A phenylalanine on a loop marked this site on the target, a DinB-like domain-containing protein, and the starting design, an 82-residue minibinder, gathered side chains from its second and third helices around it. Every structure here was computed, and every verdict on binding came from those predicted interfaces, with nothing measured.

Target sequence: MLIAGVACGLALLPRTAAAQTVPPELGQGWLPEFTLTSRQLLQLAEAMPAEKYGWRPGSGVRSVAEVYMHLALGNFFLLQQAGVPTPESAKLPAETSVTAKADVIHWLKRSLDAVRKGYEGADRQKKVQLFGKETISEGVFLRILLHDNEHMGQSIAYARMNGVVPPWSKAP

Starting binder: MTEEEVRALARRARREYPEYDNLELGQVASQMAAKKLRAERAEARRRSGGSDDDDDILDDDDEWSFYLVMVAAVAALEEMDK

A model of the two together, with the target as the first chain:
């Protein structure tokens, strides 16, 4: 898939005539797709200003920090349901107790790394339970990827509501 | 789910899996909570004259509640071990 894009800048439009390339991970399987998702989540978390980490669009919804912590904690939780040992699951902080940008990103990175390593090392045909129903470990890894992308969509909206363009996007 | 209910699930998990460590028992308690929620929703549908299909789609809030059960169950088990 070709995504046409135009890079605009004060000095020049270095990509005014060039179409954007498709990321090499697209369509290449779970691990490349997770690698792409992980990179975009971290790029987005880094691009959000530290002073916006407490911002939320309204009462009853998570703040920026809470969304990323929800993702990090959820990654460890689901990884355990995939049958991968996760000693971090016994000592996870409360979602709302980690609010500083650097600390939130640290937890997000740790969780994403743990999922990737777990996927690479797991018996993905192992029978496990997911929310009380029997499945195989590969199905839980699919759930992880879908859940990370669900909240990436939320985080993109949060970023744009605060005037932050996702770093992989060159125009508003 | 109340603290008392989570404690009860944790005790039940330990009775059923006495060789599991507390993290494993917390995960069992979380699975029990998920099964309980599905059964409650199926019963509510039967009482209202609806389908008794128990293939309810769990949303993110449901999934998060099971994470919280796991965390609370581990804490309860560690307290019991004191």
């Amino acid at each position: 898939m070709l995504i046409a894009g135009v890079a605009c800048g004060l000095a020049l439009l270095p990509r005014t005539a060039a179409a954007q390339t498709v990321p090499p991970e697209l369509g290449q399987g779970w691990l490349p797709e997770f690698t792409l998702t992980s990179r975009q989540l971290l790029q987005l978390a880094e691009a959000m200003p530290a002073e916006k980490y407490g911002w939320r669009p309204g009462s009853g919804v998570r703040s920026v920090a809470e969304v990323y912590m929800h993702l990090a904690l959820g990654n460890f939780f689901l990884l355990q349901q995939a049958g991968v040992p996760t000693p971090e699951s016994a000592k996870l902080p409360a979602e709302t107790s980690v609010t500083a940008k650097a600390d939130v990103i640290h937890w997000l990175k740790r969780s994403l790394d743990a999922v990737r390593k777990g996927y690479e090392g797991a018996d993905r045909q192992k029978k496990v339970q997911l929310f009380g129903k029997e499945t195989i470990s590969e199905g839980v890894f699919l759930r992880i990827l879908l859940h990370d992308n669900e909240h990436m969509g939320q985080s993109i909206a949060y970023a744009r509501m605060n005037g932050v363009v996702p770093p992989w996007s060159k125009a508003p | 789910m109340t603290e008392e209910e989570v404690r009860a699930l944790a005790r039940r998990a330990r009775r059923e899996y006495p060789e599991y460590d507390n993290l494993e028992l917390g995960q069992v308690a979380s699975q029990m909570a998920a099964k309980k929620l599905r059964a409650e929703r199926a019963e509510a549908r039967r009482r209202s004259g609806g389908s008794d299909d128990d293939d309810d789609i769990l949303d993110d809030d449901d999934e998060w509640s099971f994470y919280l059960v796991m965390v609370a169950a581990v804490a309860a088990l560690e307290e019991m071990d004191k």

That phenylalanine was the target's F131. The target also offered a hydrophobic patch (L73, F77, L92), a pair of glutamines (Q80, Q81) and a polar cluster (R62, H70, H147, E150, H151). Each step below made replacements in the reference, meaning the best binder so far, and was judged against it.

## Step 1: F66W

The binder's F66, on helix 3, rested against the target's F131. F66W rendered the binder far less potent in predicted binding, and no reliable complex emerged. The larger indole probably did not fit the space beside that target ring.

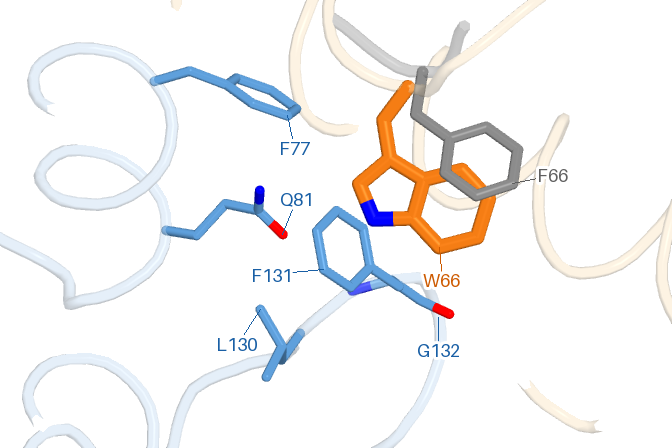
F66W overlaid on the earlier pose near target F77 and F131, with the old side chain gray, the new one orange and target residues blue. Dashes in these pictures mark polar contacts in a single prediction; the discussion ignores those that don't recur across predictions.

## Step 2: Q31H+R38H+V74L

On helix 2, Q31 hydrogen-bonded to target Q81 and the backbone of Q129, F131 and G132, while R38 bonded to the target's F131 backbone. V74, on helix 3, had no lasting contact. I'd call this set a heavy loser for predicted binding. The binder could not be placed with confidence, and no single replacement could be blamed.

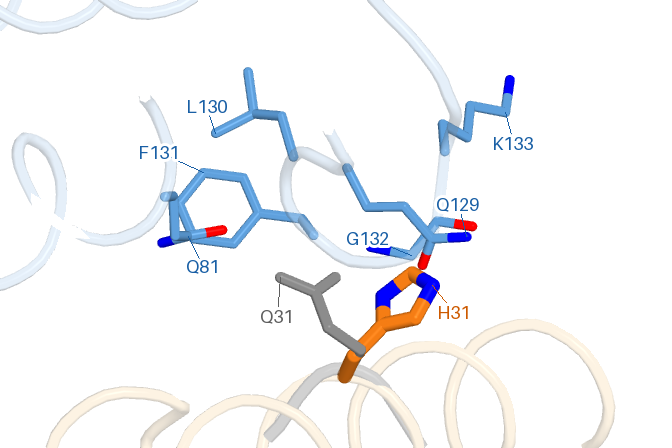
Q31H overlaid on the earlier pose near target Q81, Q129 and G132.

## Step 3: Q27N

Q27, on helix 2, lay against target Q80 and Q81 and hydrogen-bonded to Q80. Q27N was a gain for modelled binding and became the reference. N27 gave up that bond and simply leaned on Q80, while the binder's S30 and F66 now reached target F77. Shortening the amide by one carbon may have let the helices settle nearer the hydrophobic patch.

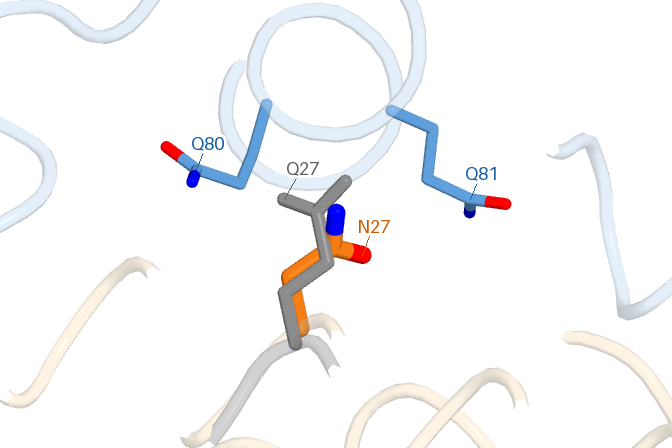
Q27N beside target Q80 and Q81.

## Step 4: L23F+A34Q+F66S

L23, on helix 2, touched target Q80 and S89. A34, on the same helix, met target F131, and F66 met both F77 and F131. The computed verdict: a large loss. No dependable binding mode remained, perhaps because putting polar side chains at 34 and 66 spoiled the nonpolar surroundings of F131, though the added bulk at 23 could also have mattered.

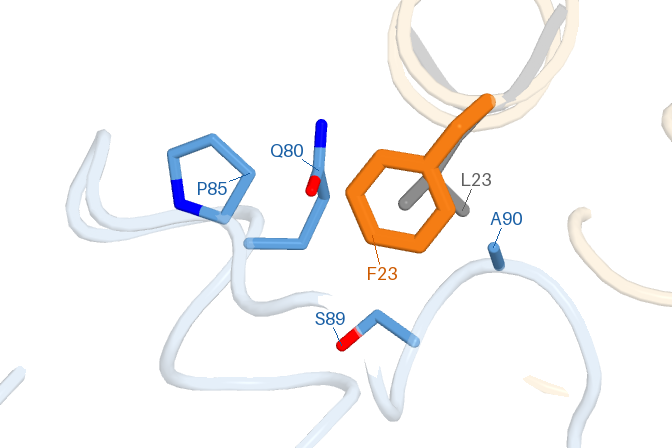
L23F overlaid on the earlier pose near target Q80 and S89.

## Step 5: L23V+E24I

L23 sat against target Q80 and S89, while its neighbor E24 only grazed Q80. The pair left the binder much less potent in the prediction, with no convincing placement. Valine and isoleucine both branch close to the backbone and suit helices less well, so they may have disturbed this part of helix 2.

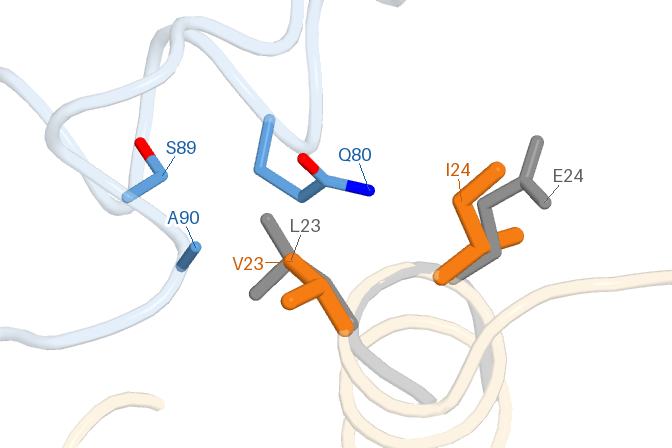
L23V+E24I overlaid on the earlier pose near target Q80, S89 and A90.

## Step 6: Q31N+R38H+E78D

Q31 linked target Q81 to the backbone around F131, and R38 bonded to that backbone close to the positive charge of target K133. E78, on helix 3, had no regular partner. I'd call the combination a predicted winner, and it became the reference.

N31 still bonded to target Q81 and the G132 backbone, H38 kept the bond to the F131 backbone, and D78 stayed out of the interface. The binder's N27 gained hydrogen bonds to target Q81 and the Q80 backbone, and its M70 reached Q80. A shorter amide may have allowed closer seating, and a mostly neutral histidine may have eased repulsion from K133, but their shares could not be separated.

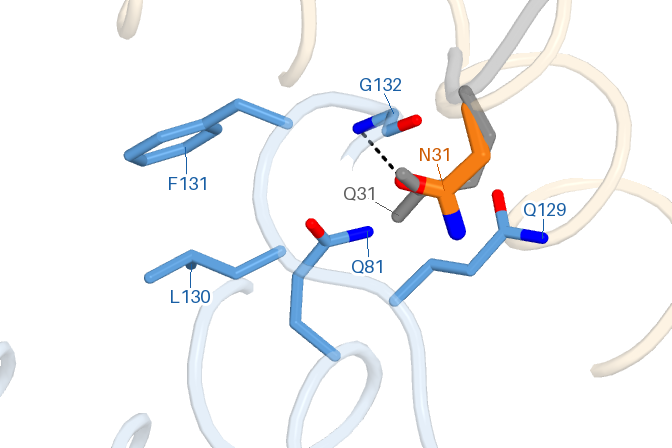
Q31N among target Q81, Q129, F131 and G132.

## Step 7: N27S+D60N+W64Q

N27 bonded to target Q80 and Q81. On helix 3, D60 formed a salt bridge with target R62 and hydrogen bonds with H70, H147 and H151, while W64 covered target H70, L73 and E95. The set was a loss for expected binding. S27 kept the bond to Q81, but N60 bonded only to target E150, and Q64 hardly met the target. Weaker attachment at the polar cluster was a plausible cause.

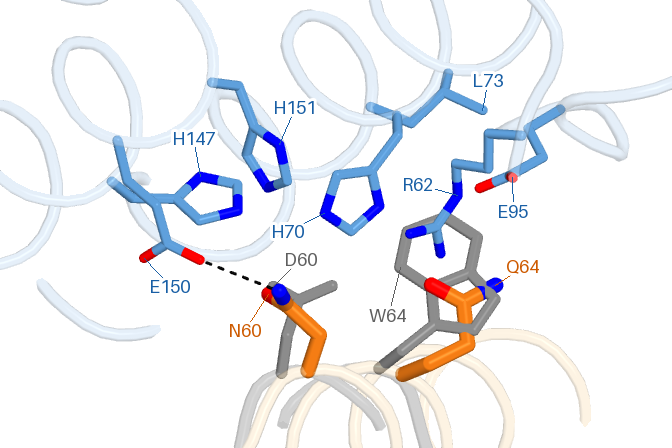
D60N+W64Q near target R62, H70, E95 and E150.

## Step 8: Y67W

Y67, on helix 3, lay across target L73, F77 and L92. The predicted verdict on Y67W: a large loss. W67 kept F77 and L92 but left L73. Despite some new contacts elsewhere, the binder's D60 lost its bonds to target H70 and H147, and its F66 parted from F77. The wider ring seemed to have nudged helix 3 out of position.

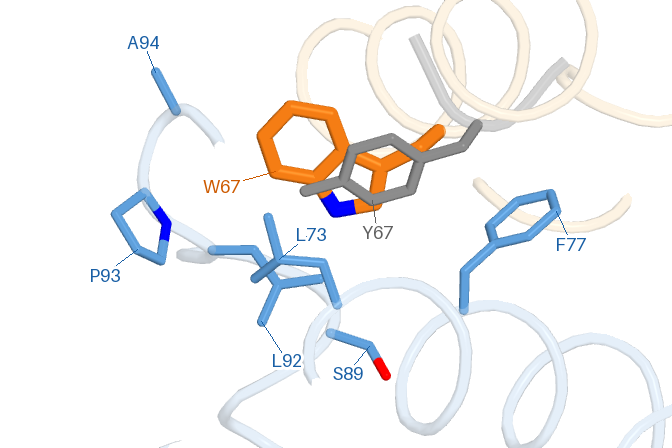
Y67W with target L73, F77 and L92.

## Step 9: A34V+E63M

A34 on helix 2 and E63 on helix 3 both touched target F131. Replacing them made the binder far less potent as modelled. V34 still met F131, and M63 spread over target G74, F77, L78, F131 and H147, yet the binder's L23 lost its packing against target Q80 and S89. Added bulk may have tilted the binder, so that richer local contact came at a cost to the whole.

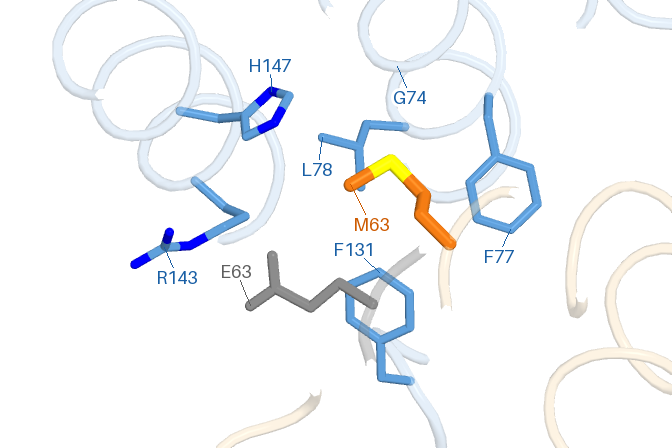
E63M among target F77, F131, R143 and H147.

## Step 10: D60N

This replacement, now made alone, removed the charge from the aspartate that engaged target R62, H70, H147 and H151. I'd call D60N a loser for computed binding. N60 lost the salt bridge and the histidine bonds, and merely brushed target E150. The cluster apparently favored a carboxylate, even with the negative E150 close by.

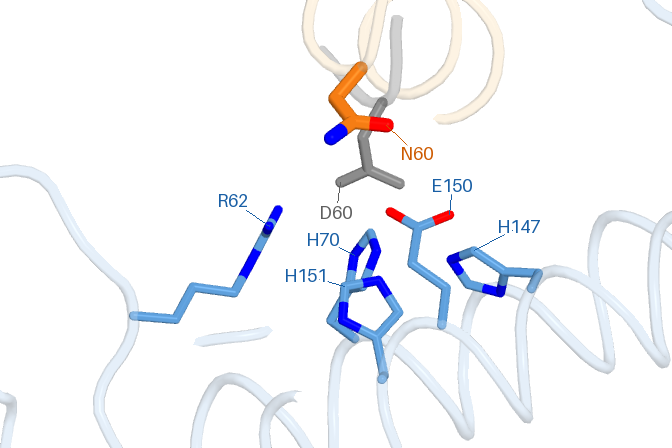
D60N facing target R62, H70, H147, E150 and H151.

## Step 11: Y67K

Lysine replaced the tyrosine that spanned target L73, F77 and L92. Y67K was a loss for predicted binding. K67 reached the same residues, but the binder's D60 again lost target H70 and H147, and its N27 lost the bond to the Q80 backbone. A flexible, charged chain probably supported helix 3 less well than the tyrosine ring had.

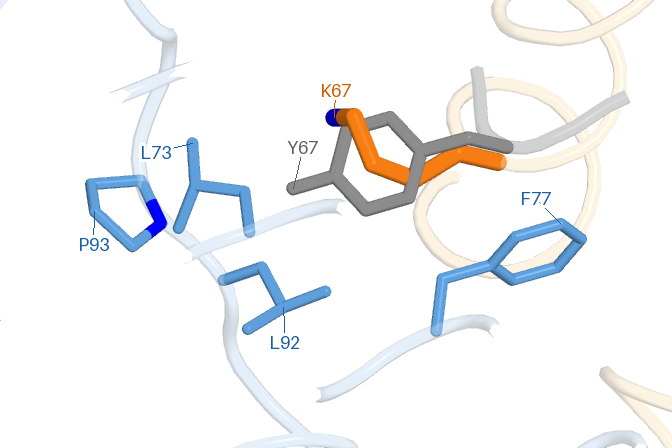
Y67K with target L73, F77 and L92.

## Step 12: K35A

K35, on helix 2, hydrogen-bonded to target Q129 and lay along G132. The modelled verdict on K35A: a loss. A35 only skimmed G132. A methyl group has neither lysine's reach nor its hydrogen-bond donor, which likely loosened the hold on this edge of the site.

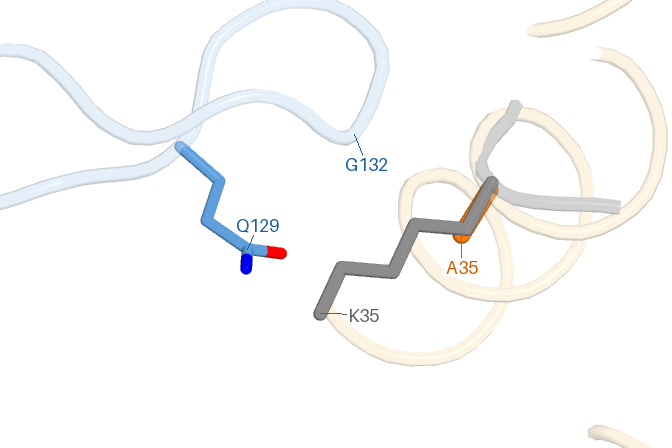
K35A beside target Q129 and G132.

## Step 13: L23N+A34G+Y67R

L23 contacted target Q80 and S89, A34 contacted target F131, and Y67 covered the hydrophobic patch. Together the replacements rendered the binder far less potent by prediction, and its position on the target became uncertain. Each reduced nonpolar surface, and glycine also tends to weaken helices, so any of them could have contributed.

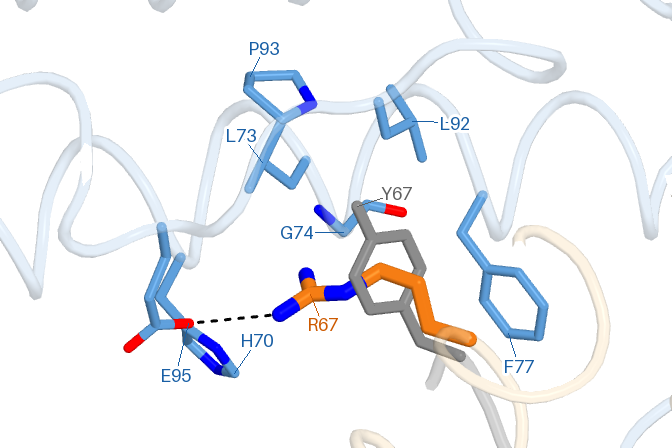
Y67R near target L73, F77, L92 and E95.

## Step 14: L23K+M70R

L23 rested on target Q80 and S89, and M70, from helix 3, on target F77 and Q80. I'd call this pair a severe loser for expected binding. No trustworthy complex was found. Two positive charges were probably hard to accommodate where the old partners offered no negative charge in return.

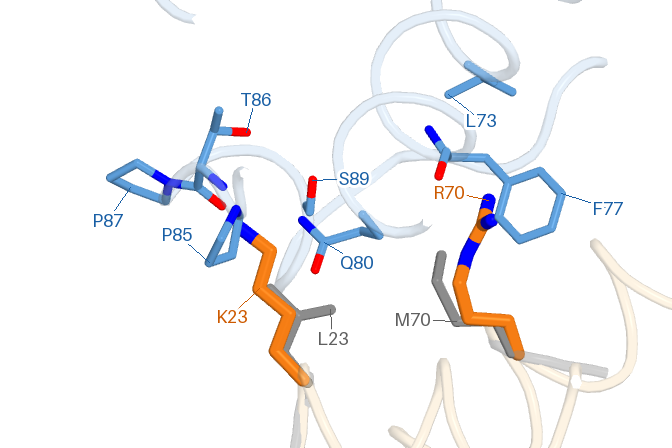
L23K+M70R overlaid on the earlier pose near target F77, Q80 and S89.

## Step 15: N31S

N31 bridged target Q81 and the G132 backbone with hydrogen bonds while touching Q129. N31S was a large loss for computed binding and left no well-defined placement. Serine was presumably too short to span that gap, and its lone hydroxyl a poor substitute for an amide.

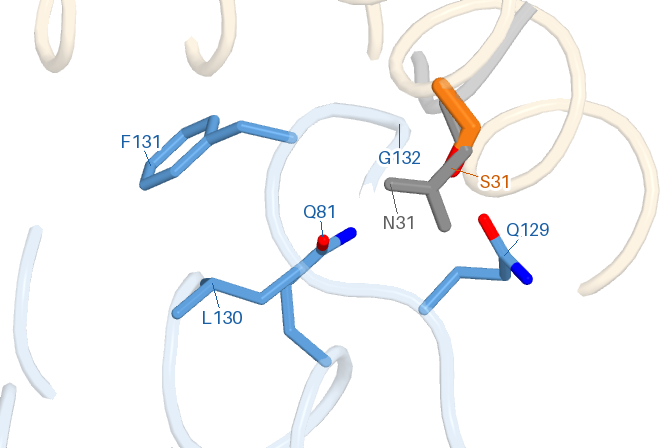
N31S near target Q81, Q129 and G132.

## Step 16: N27Q+N31Q+H38R

N27 held target Q80 and Q81, N31 held target Q81 and G132, and H38 bonded to the target's F131 backbone. Replacing all three restored the starting sequence. The predicted verdict: a large loss.

Q31 recovered its wider backbone bonding, but R38 again brought its charge near target K133. Contacts disappeared between binder K35 and target Q129, binder F66 and target F77, and binder M70 and target Q80. The longer side chains, as a group, may have held their neighbors away from the surface.

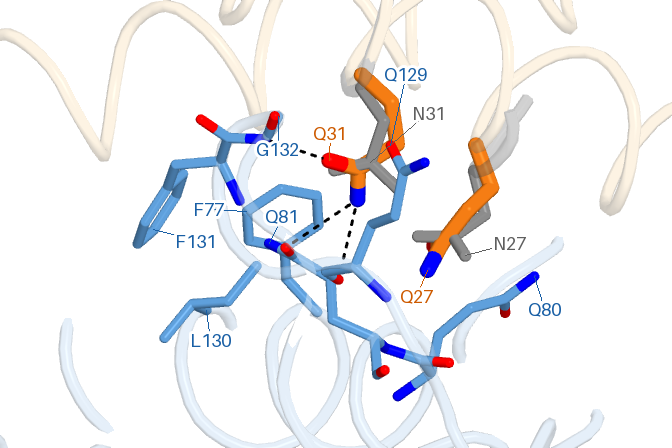
N27Q+N31Q with target Q80, Q81, Q129 and F131.

## Step 17: Y17H+G50L

Y17 and G50 sat in binder loops, neither in sustained contact with the target. Y17H+G50L rendered the binder more potent in predicted binding and became the reference. H17 and L50 also made no lasting contact, although the binder's D56 gained a salt bridge with target K133. A shift in loop shape was possible, but direct contacts did not explain the gain.

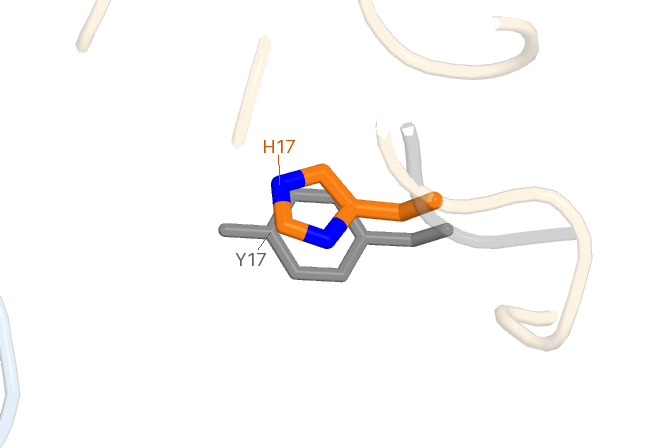
Y17H, with no target residue close enough to be drawn.

## Step 18: N27T+L58V+W64Q

N27 touched target Q80 and bonded to Q81, the loop residue L58 leaned on target F131, and W64 covered target H70, L73 and E95. I'd call this set a loser for modelled binding. T27 bonded to Q80 instead, V58 kept F131, and Q64 bonded to H70 and E95 but left L73. The binder's N31 also lost its bond to Q81. The new hydrogen bonds may not have repaid the loss of tryptophan packing and of the hold on Q81.

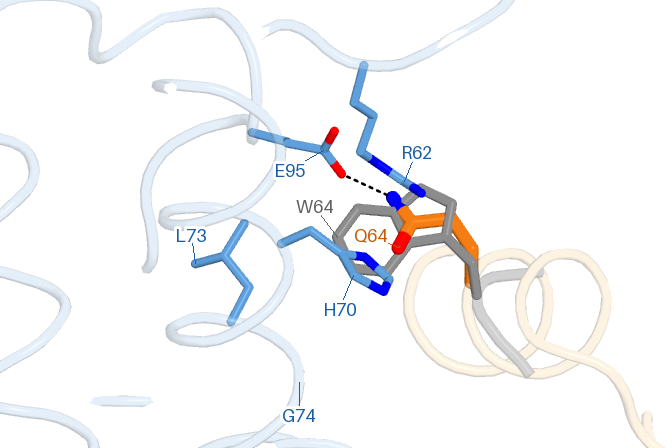
W64Q near target H70, L73 and E95.

## What this target wants

The best design came from step 17 and carried Y17H+Q27N+Q31N+R38H+G50L+E78D. It was predicted to bind far better than the start, with a confidently modelled interface.

Final binder: MTEEEVRALARRARREHPEYDNLELGNVASNMAAKKLHAERAEARRRSGLSDDDDDILDDDDEWSFYLVMVAAVAALDEMDK

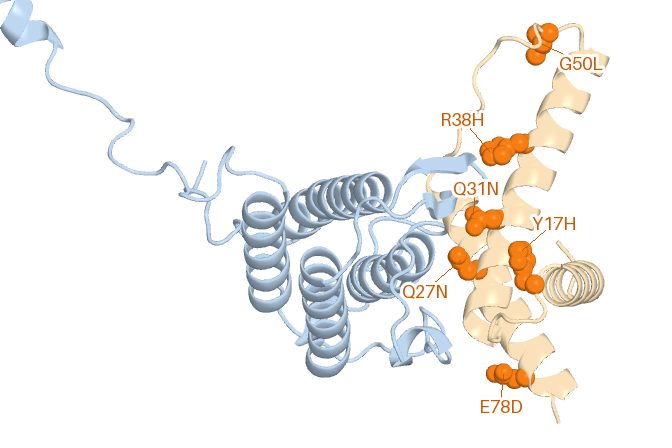
The final complex, with the target pale blue, the binder pale orange and side chains that differ from the start as orange spheres.

On helix 2, the predictions favored compact polar side chains: asparagines at 27 and 31 to engage target Q80, Q81 and the backbone around G132, accompanied by histidine at 38. Lysine at 35 supplied the reach to target Q129. On helix 3, they favored aspartate at 60 for the target's arginine and histidine cluster, and an acidic loop residue, D56, paired with target K133.

The preferred packing was already in the starting sequence. The binder's A34, L58, E63 and F66 surrounded target F131, its S30, W64, F66, Y67 and M70 covered the hydrophobic patch, and its L23 rested on target Q80 and S89.

Single replacements argued against tryptophan at 66 or 67, lysine at 67, serine at 31, alanine at 35 and asparagine at 60. Evidence from combinations alone also discouraged changing L23, A34, W64 or M70. Overall, the predictions favored side chains sized to let both helices sit against the target at once.